# Reading a nanobody interface, substitution by substitution

The target is a metallopeptidase domain-containing protein from a Candidatus Woesearchaeota archaeon.

Target sequence: MEKRIIALARKAFHLFPHKIDEPKFKVLERDEFEDLLLKSPIIKHHKEDIDFSPALSCFKGDNVEVCFCPEIIRHFNEKDDFIIALALHELYHIWNRIMVNSEEEAIMSENLVHYELGKDFPEYAKLLY

Starting nanobody, numbered sequentially along the chain: QVQLQESGGGLVQPGGSLRLSCAASGLTISIYAMGWFRQAPGKEREFVAMILVLVGFTDYADSVKGRFTISRDNGKNTVYLQMDSLKPEDTAVYYCAALRARGFGLRSASRYNSWGQGTQVTVSS

Modelled complex:
Amino acid sequence: MEKRIIALARKAFHLFPHKIDEPKFKVLERDEFEDLLLKSPIIKHHKEDIDFSPALSCFKGDNVEVCFCPEIIRHFNEKDDFIIALALHELYHIWNRIMVNSEEEAIMSENLVHYELGKDFPEYAKLLY
Amino acid sequence: QVQLQESGGGLVQPGGSLRLSCAASGLTISIYAMGWFRQAPGKEREFVAMILVLVGFTDYADSVKGRFTISRDNGKNTVYLQMDSLKPEDTAVYYCAALRARGFGLRSASRYNSWGQGTQVTVSS
Repeated sequence: MEKRIIALARKAFHLFPHKIDEPKFKVLERDEFEDLLLKSPIIKHHKEDIDFSPALSCFKGDNVEVCFCPEIIRHFNEKDDFIIALALHELYHIWNRIMVNSEEEAIMSENLVHYELGKDFPEYAKLLY
Repeated sequence: QVQLQESGGGLVQPGGSLRLSCAASGLTISIYAMGWFRQAPGKEREFVAMILVLVGFTDYADSVKGRFTISRDNGKNTVYLQMDSLKPEDTAVYYCAALRARGFGLRSASRYNSWGQGTQVTVSS
């Protein structure tokens, strides 16, 4: 599962139509992944959303990591196309690089990513809705 | 308190048209995913259409694509479902739903946490 997720994330990176540095792709156990999610202004006030957030982009200065949680991915879809779509979604977060300090900003950022992904990859975007 | 109120349902002949409205109060629709779902007797509630109101992105169930159009009027804080070329299979109670546009699974009824009371649409000769 883990090696397959990373391979599919790298495939998504090669499909990605915009110039960014390749992030470090990681797979995390649920507990560690949830700890990262709870730093989000949205998630800490809406813990029910944890099961709908199977990936996360983490910015460490200029270094970017994309983290996946296999347990949460199984909740949605384990198919290759879903994992590619998920990784593309995170790549749009990296490309947009919007600083998010409030719930409203987080919602706006998510809407923009849905829009850009849906424009460039309508069939992949459909799998995430 | 958030309230969604559907209107515009009724009886119509096959091939006819209806426009459903969903007026929202207690929320500003602009940051929401708004959806239409329907439930026929003895069946589970199924996805019909959704809109990410802020950006205008729309999605439809395959069974209604090309016949139904979801739209919004931010000034009236209202979402619409224009239903054209209606078929007997479209007979159902139609529900409006709202969710802050976050995360995935926006075609799933279980994601939406605000619901209207429903409006009956009946397509019969």

Every structure and outcome here is a computer prediction, not a laboratory measurement.

## Design 1

What does F57->I + F104->K, in the binder's CDR2 and CDR3, do to predicted binding?

Result: It impairs predicted binding, so the starting sequence remains the parent. Neither can be placed reliably on the target, leaving no contacts to explain the loss.

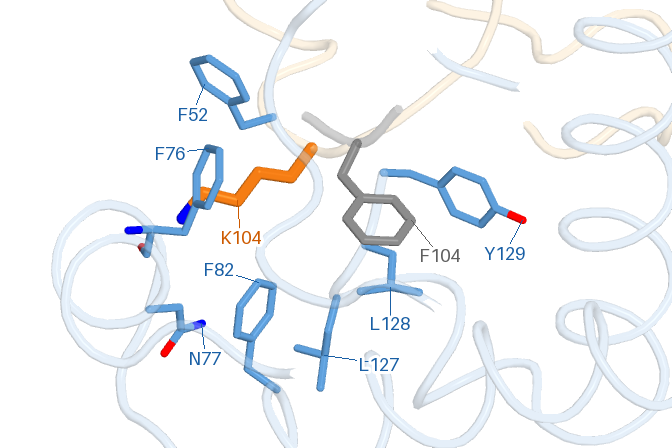
F104->K near target F52, F76 and L128, with the old side chain gray, the new one orange and target residues blue. In every panel, a dashed line is a polar contact in that particular model; the text follows the consensus of the predictions, so the two can differ.

## Design 2

Is L106->F + R107->F, both in CDR3, likely to make the binder stickier?

Result: No, likely unchanged, and the parent sequence stays. Both new rings lie against target Y129, and F106 also meets target H114, but the parent offers no trustworthy pose for comparison.

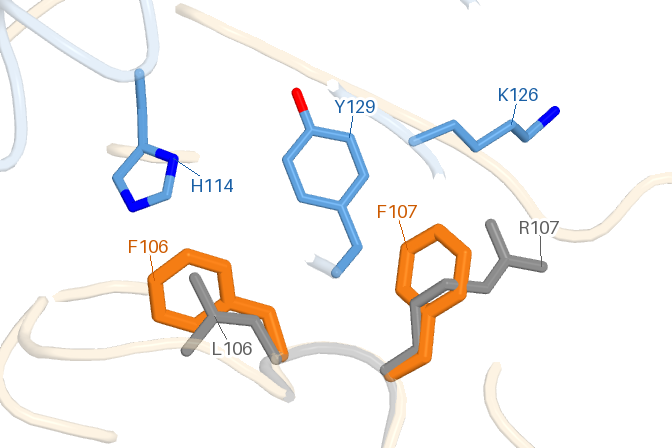
L106->F + R107->F near target H114, K126 and Y129.

## Design 3

True or false: I31->N in CDR1 + R111->K in CDR3 strengthens predicted binding?

Result: False; predicted binding gets weaker, and both substitutions are dropped. The binder's placement remains uncertain, so the cause is unclear.

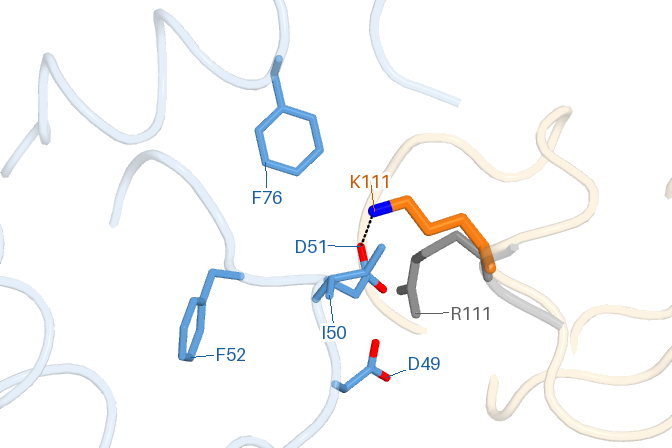
R111->K near target D49, D51 and F52.

## Design 4

How does L54->M + F57->L, both in CDR2, affect predicted binding?

Result: It greatly enhances predicted binding, and this becomes the parent sequence. The binder now has a well-defined pose, with M54 against target M108 and N111, and L57 against target H114, Y115 and Y129. Flexible methionine and the smaller leucine may fit this largely helical surface better, though their contributions cannot be separated.

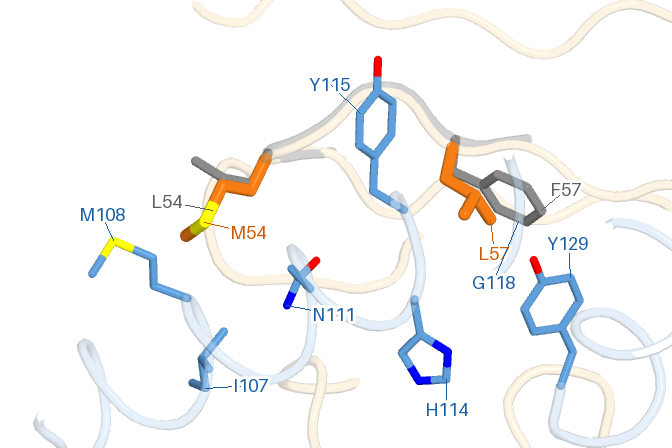
L54->M + F57->L near target M108, N111, H114 and Y115.

## Design 5

Is V55->S in CDR2 + R111->K in CDR3 likely to tighten the binder's hold?

Result: No, the hold is likely far weaker, and the parent stays. Its V55 rests on target N111 and Y115, while its R111 forms a salt bridge with target D49 and leans on target F52. The variant has no dependable pose. Serine gives up nonpolar surface, and lysine keeps the charge without arginine's flat guanidinium group; either could matter.

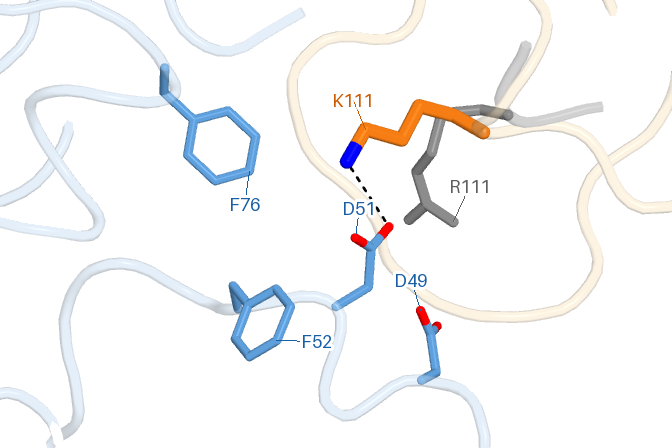
R111->K near target D49, F52 and F76.

## Design 6

True or false: M54->V in CDR2 + F104->N in CDR3 improves predicted binding?

Result: False; predicted binding gets far weaker, and the pair is discarded. The parent's F104 nestles among target P54, F76, L86, H89, H114 and L128, a largely nonpolar pocket that asparagine would probably fill poorly. Valine may also fall short of M54's partners, target M108 and N111. The variant's pose is too uncertain to tell.

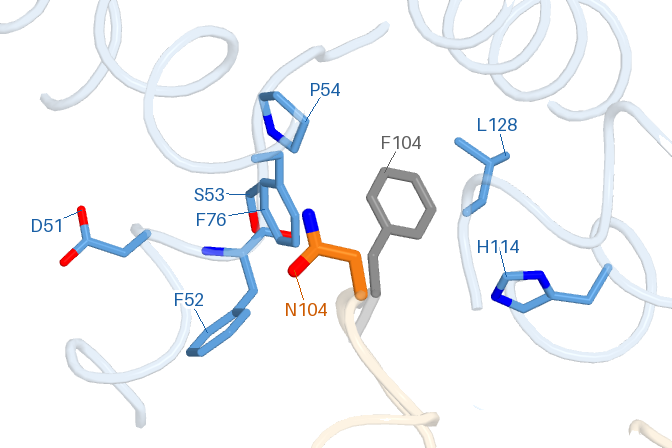
F104->N, laid onto the parent's pose, near target P54, F76, H114 and L128.

## Design 7

What does G103->D in CDR3 do to predicted binding?

Result: It severely impairs predicted binding, so glycine stays. G103 grazes target F52, E110 and H114, whereas aspartate brushes target D49, S53, E110 and Y129. A negative charge between D49 and E110 is probably repelled, and the loop may need glycine's flexibility.

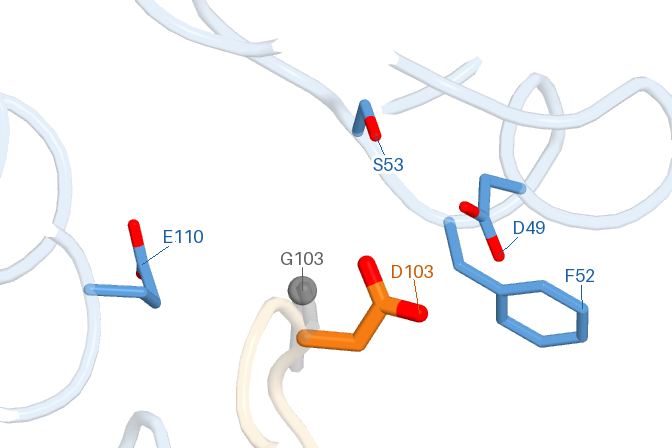
G103->D near target D49, F52, S53 and E110.

## Design 8

Is L52->Y in CDR2 + R102->V in CDR3 likely to make the binder stickier?

Result: No, likely less sticky, and the parent stands. Tyrosine keeps leucine's contact with target H114, hydrogen-bonds to it and reaches target Y129, although binder M50 and L106 lose Y129. Valine touches target I42 and I107 but forfeits arginine's salt bridges to target D49 and E103 and its hydrogen bond to target H46. Those losses may outweigh the gains.

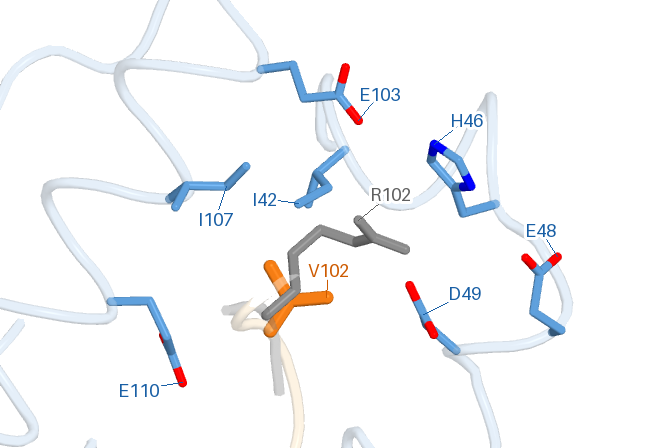
R102->V near target I42, H46, D49 and E103.

## Design 9

True or false: L106->F alone, in CDR3, strengthens predicted binding?

Result: True, predicted binding improves, giving a new parent sequence. Leucine touches only target Y129, while phenylalanine also reaches target H114, plausibly because a broad ring can span both aromatic neighbors. Elsewhere, binder R100 gains contact with target E103, and binder M50 loses Y129.

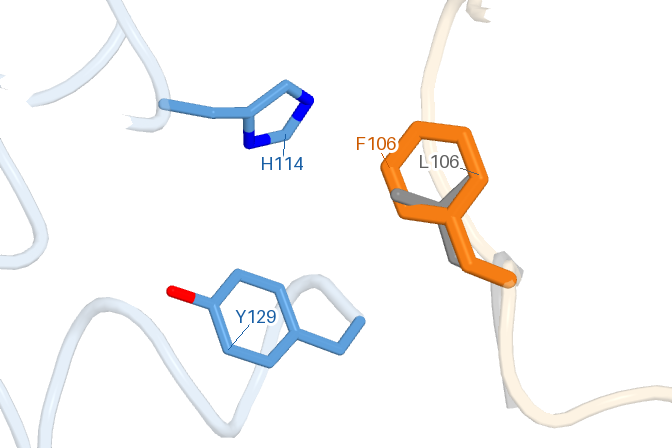
L106->F beside target H114 and Y129.

## Design 10

How does I31->N in CDR1 + F106->L in CDR3 change predicted binding?

Result: It impairs predicted binding, and neither is kept. Asparagine only skims target I107, where isoleucine rested against it, and L106 keeps target Y129 but loses target H114. Undoing the substitution from design 9 could be explanation enough.

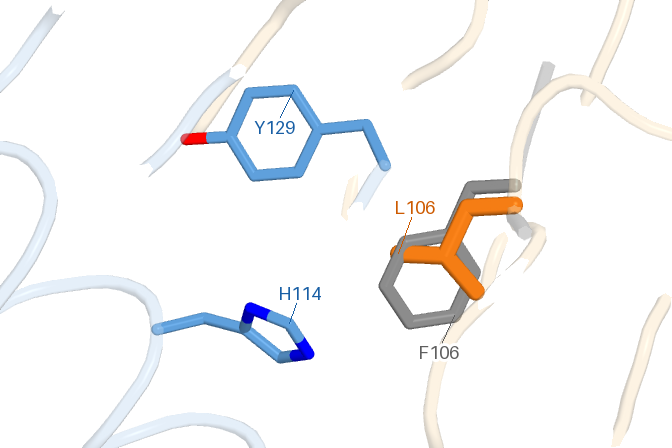
F106->L beside target H114 and Y129.

## Design 11

Is G103->E in CDR3 likely to strengthen the binder's grip?

Result: No, the grip is likely far weaker, so glycine stays again. Glutamate retains the backbone hydrogen bond to target H114 and adds a hydrogen bond to target S53. However, binder R100, A101 and R102 lose contacts with target E103, N111 and I107, respectively. As with aspartate, an acidic side chain seems to unsettle the loop.

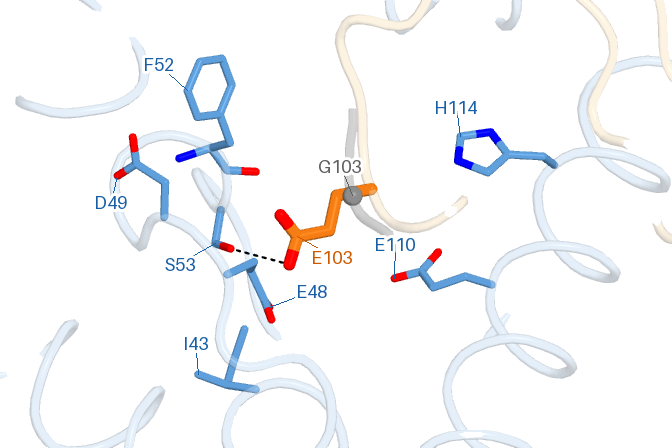
G103->E near target D49, S53, E110 and H114.

## Design 12

True or false: M54->I + L57->F, both in CDR2, improves predicted binding?

Result: False; predicted binding gets far weaker, and the parent is retained. Isoleucine still touches target M108 and N111, but phenylalanine keeps only target Y129, losing leucine's contact with target H114. Binder R100 and R102 also slip from target E103 and H46. All these side chains at 54 and 57 are nonpolar, so shape probably matters.

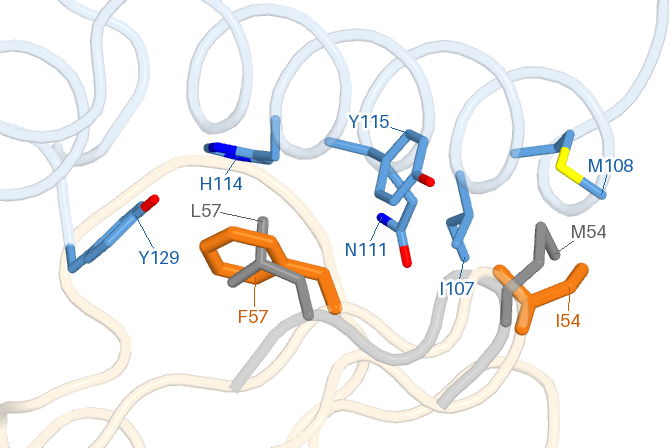
M54->I + L57->F near target M108, N111, H114 and Y129.

## Design 13

What does L57->Y in CDR2 + R102->N in CDR3 do to predicted binding?

Result: It severely impairs predicted binding, and both are dropped. Tyrosine, like phenylalanine, touches target Y129 but misses target H114. Asparagine reaches only target I42, giving up arginine's salt bridges to target D49 and E103. Binder R100 takes over the bridge to D49, apparently without making up the difference.

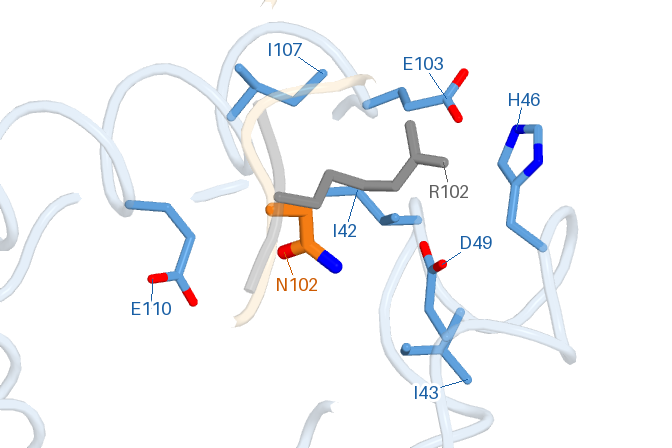
R102->N near target I42, H46, D49 and E103.

## Design 14

Is I31->G in CDR1 + A101->L in CDR3 likely to make the binder stickier?

Result: Yes, likely stickier, and this becomes the parent sequence. Glycine all but lets go of target I107, which binder R100 picks up. Where alanine made a backbone hydrogen bond to target N111, leucine lies against target E110 and N111. Binder F104 gains a backbone hydrogen bond with target F52, while binder G103 loses its own to target H114 and binder R102 leaves target H46 and I107. CDR3 seems to settle differently, but neither substitution can take sole credit.

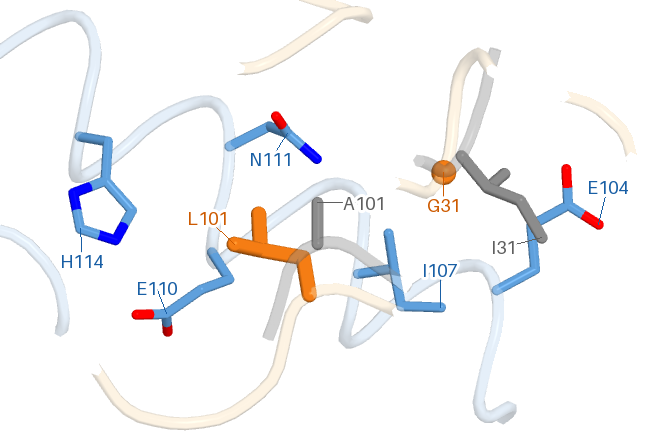
I31->G + A101->L near target I107, E110 and N111.

## Design 15

True or false: G31->N in CDR1 strengthens predicted binding?

Result: False; predicted binding is essentially unchanged, so G31 stays. Asparagine makes fuller contact with target I107 than glycine does, suggesting that this contact is worth little here.

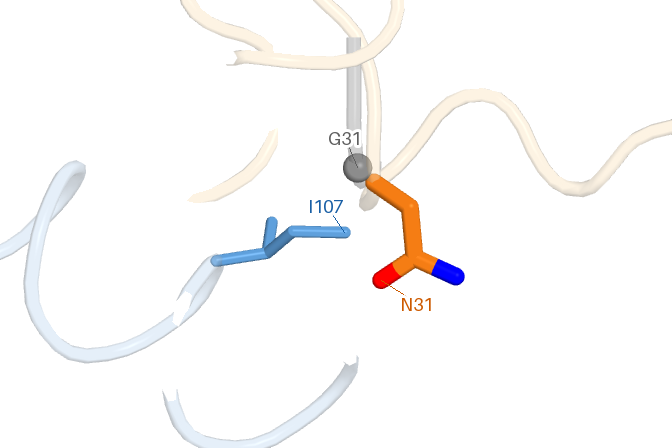
G31->N beside target I107.

## Design 16

How does M54->R in CDR2 affect predicted binding?

Result: It impairs predicted binding, and methionine stays. Arginine keeps target N111 but loses target M108, even as binder R102 gains contacts with target I42, H46 and D49. A charged tip is probably a poor partner for the nonpolar M108.

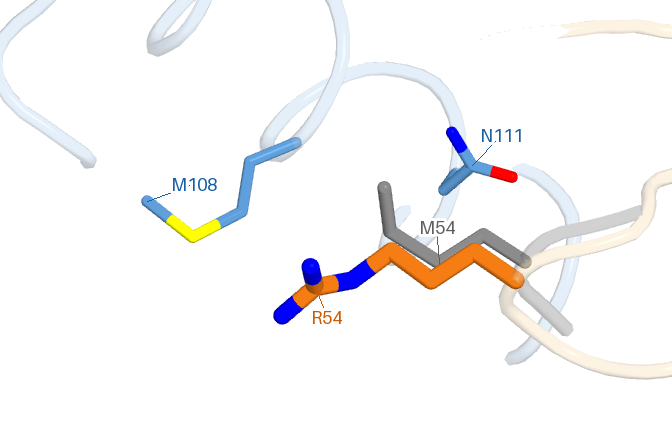
M54->R beside target M108 and N111.

## What this target wants

Design 14 is the best overall, with a confidently modelled interface and far better predicted binding than the start. It carries I31->G + L54->M + F57->L + A101->L + L106->F.

Final sequence: QVQLQESGGGLVQPGGSLRLSCAASGLTISGYAMGWFRQAPGKEREFVAMILVMVGLTDYADSVKGRFTISRDNGKNTVYLQMDSLKPEDTAVYYCAALRLRGFGFRSASRYNSWGQGTQVTVSS

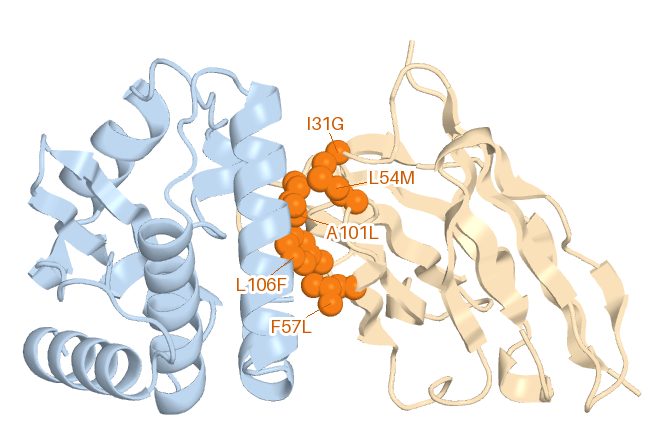
The final complex, with the target pale blue, the binder pale orange and side chains that differ from the start as orange spheres.

In the binder's CDR3, the predictions favor aromatic rings: F104 in the pocket lined by target F76, L86 and L128, and F106 against target H114 and Y129. Backbone hydrogen bonds from binder residues 104 to 106 tie this stretch to target F52, L128 and Y129. Positive charge suits the acidic surface nearby, with binder R100 and R102 pairing with target E103, and binder R111 with target D49. Binder L101 lies against target E110 and N111.

In CDR2, they favor nonpolar, nonaromatic side chains: binder M54 on target M108, V55 on target Y115, and L52 and L57 on target H114. Binder position 31 accepts glycine or asparagine about equally.

The clearest things to avoid in the binder are acids at 103, arginine at 54 and a return to leucine at 106. The predictions also discourage rings at 57, polar residues at 104, and replacing R102 or R111, although those lessons come only from paired substitutions.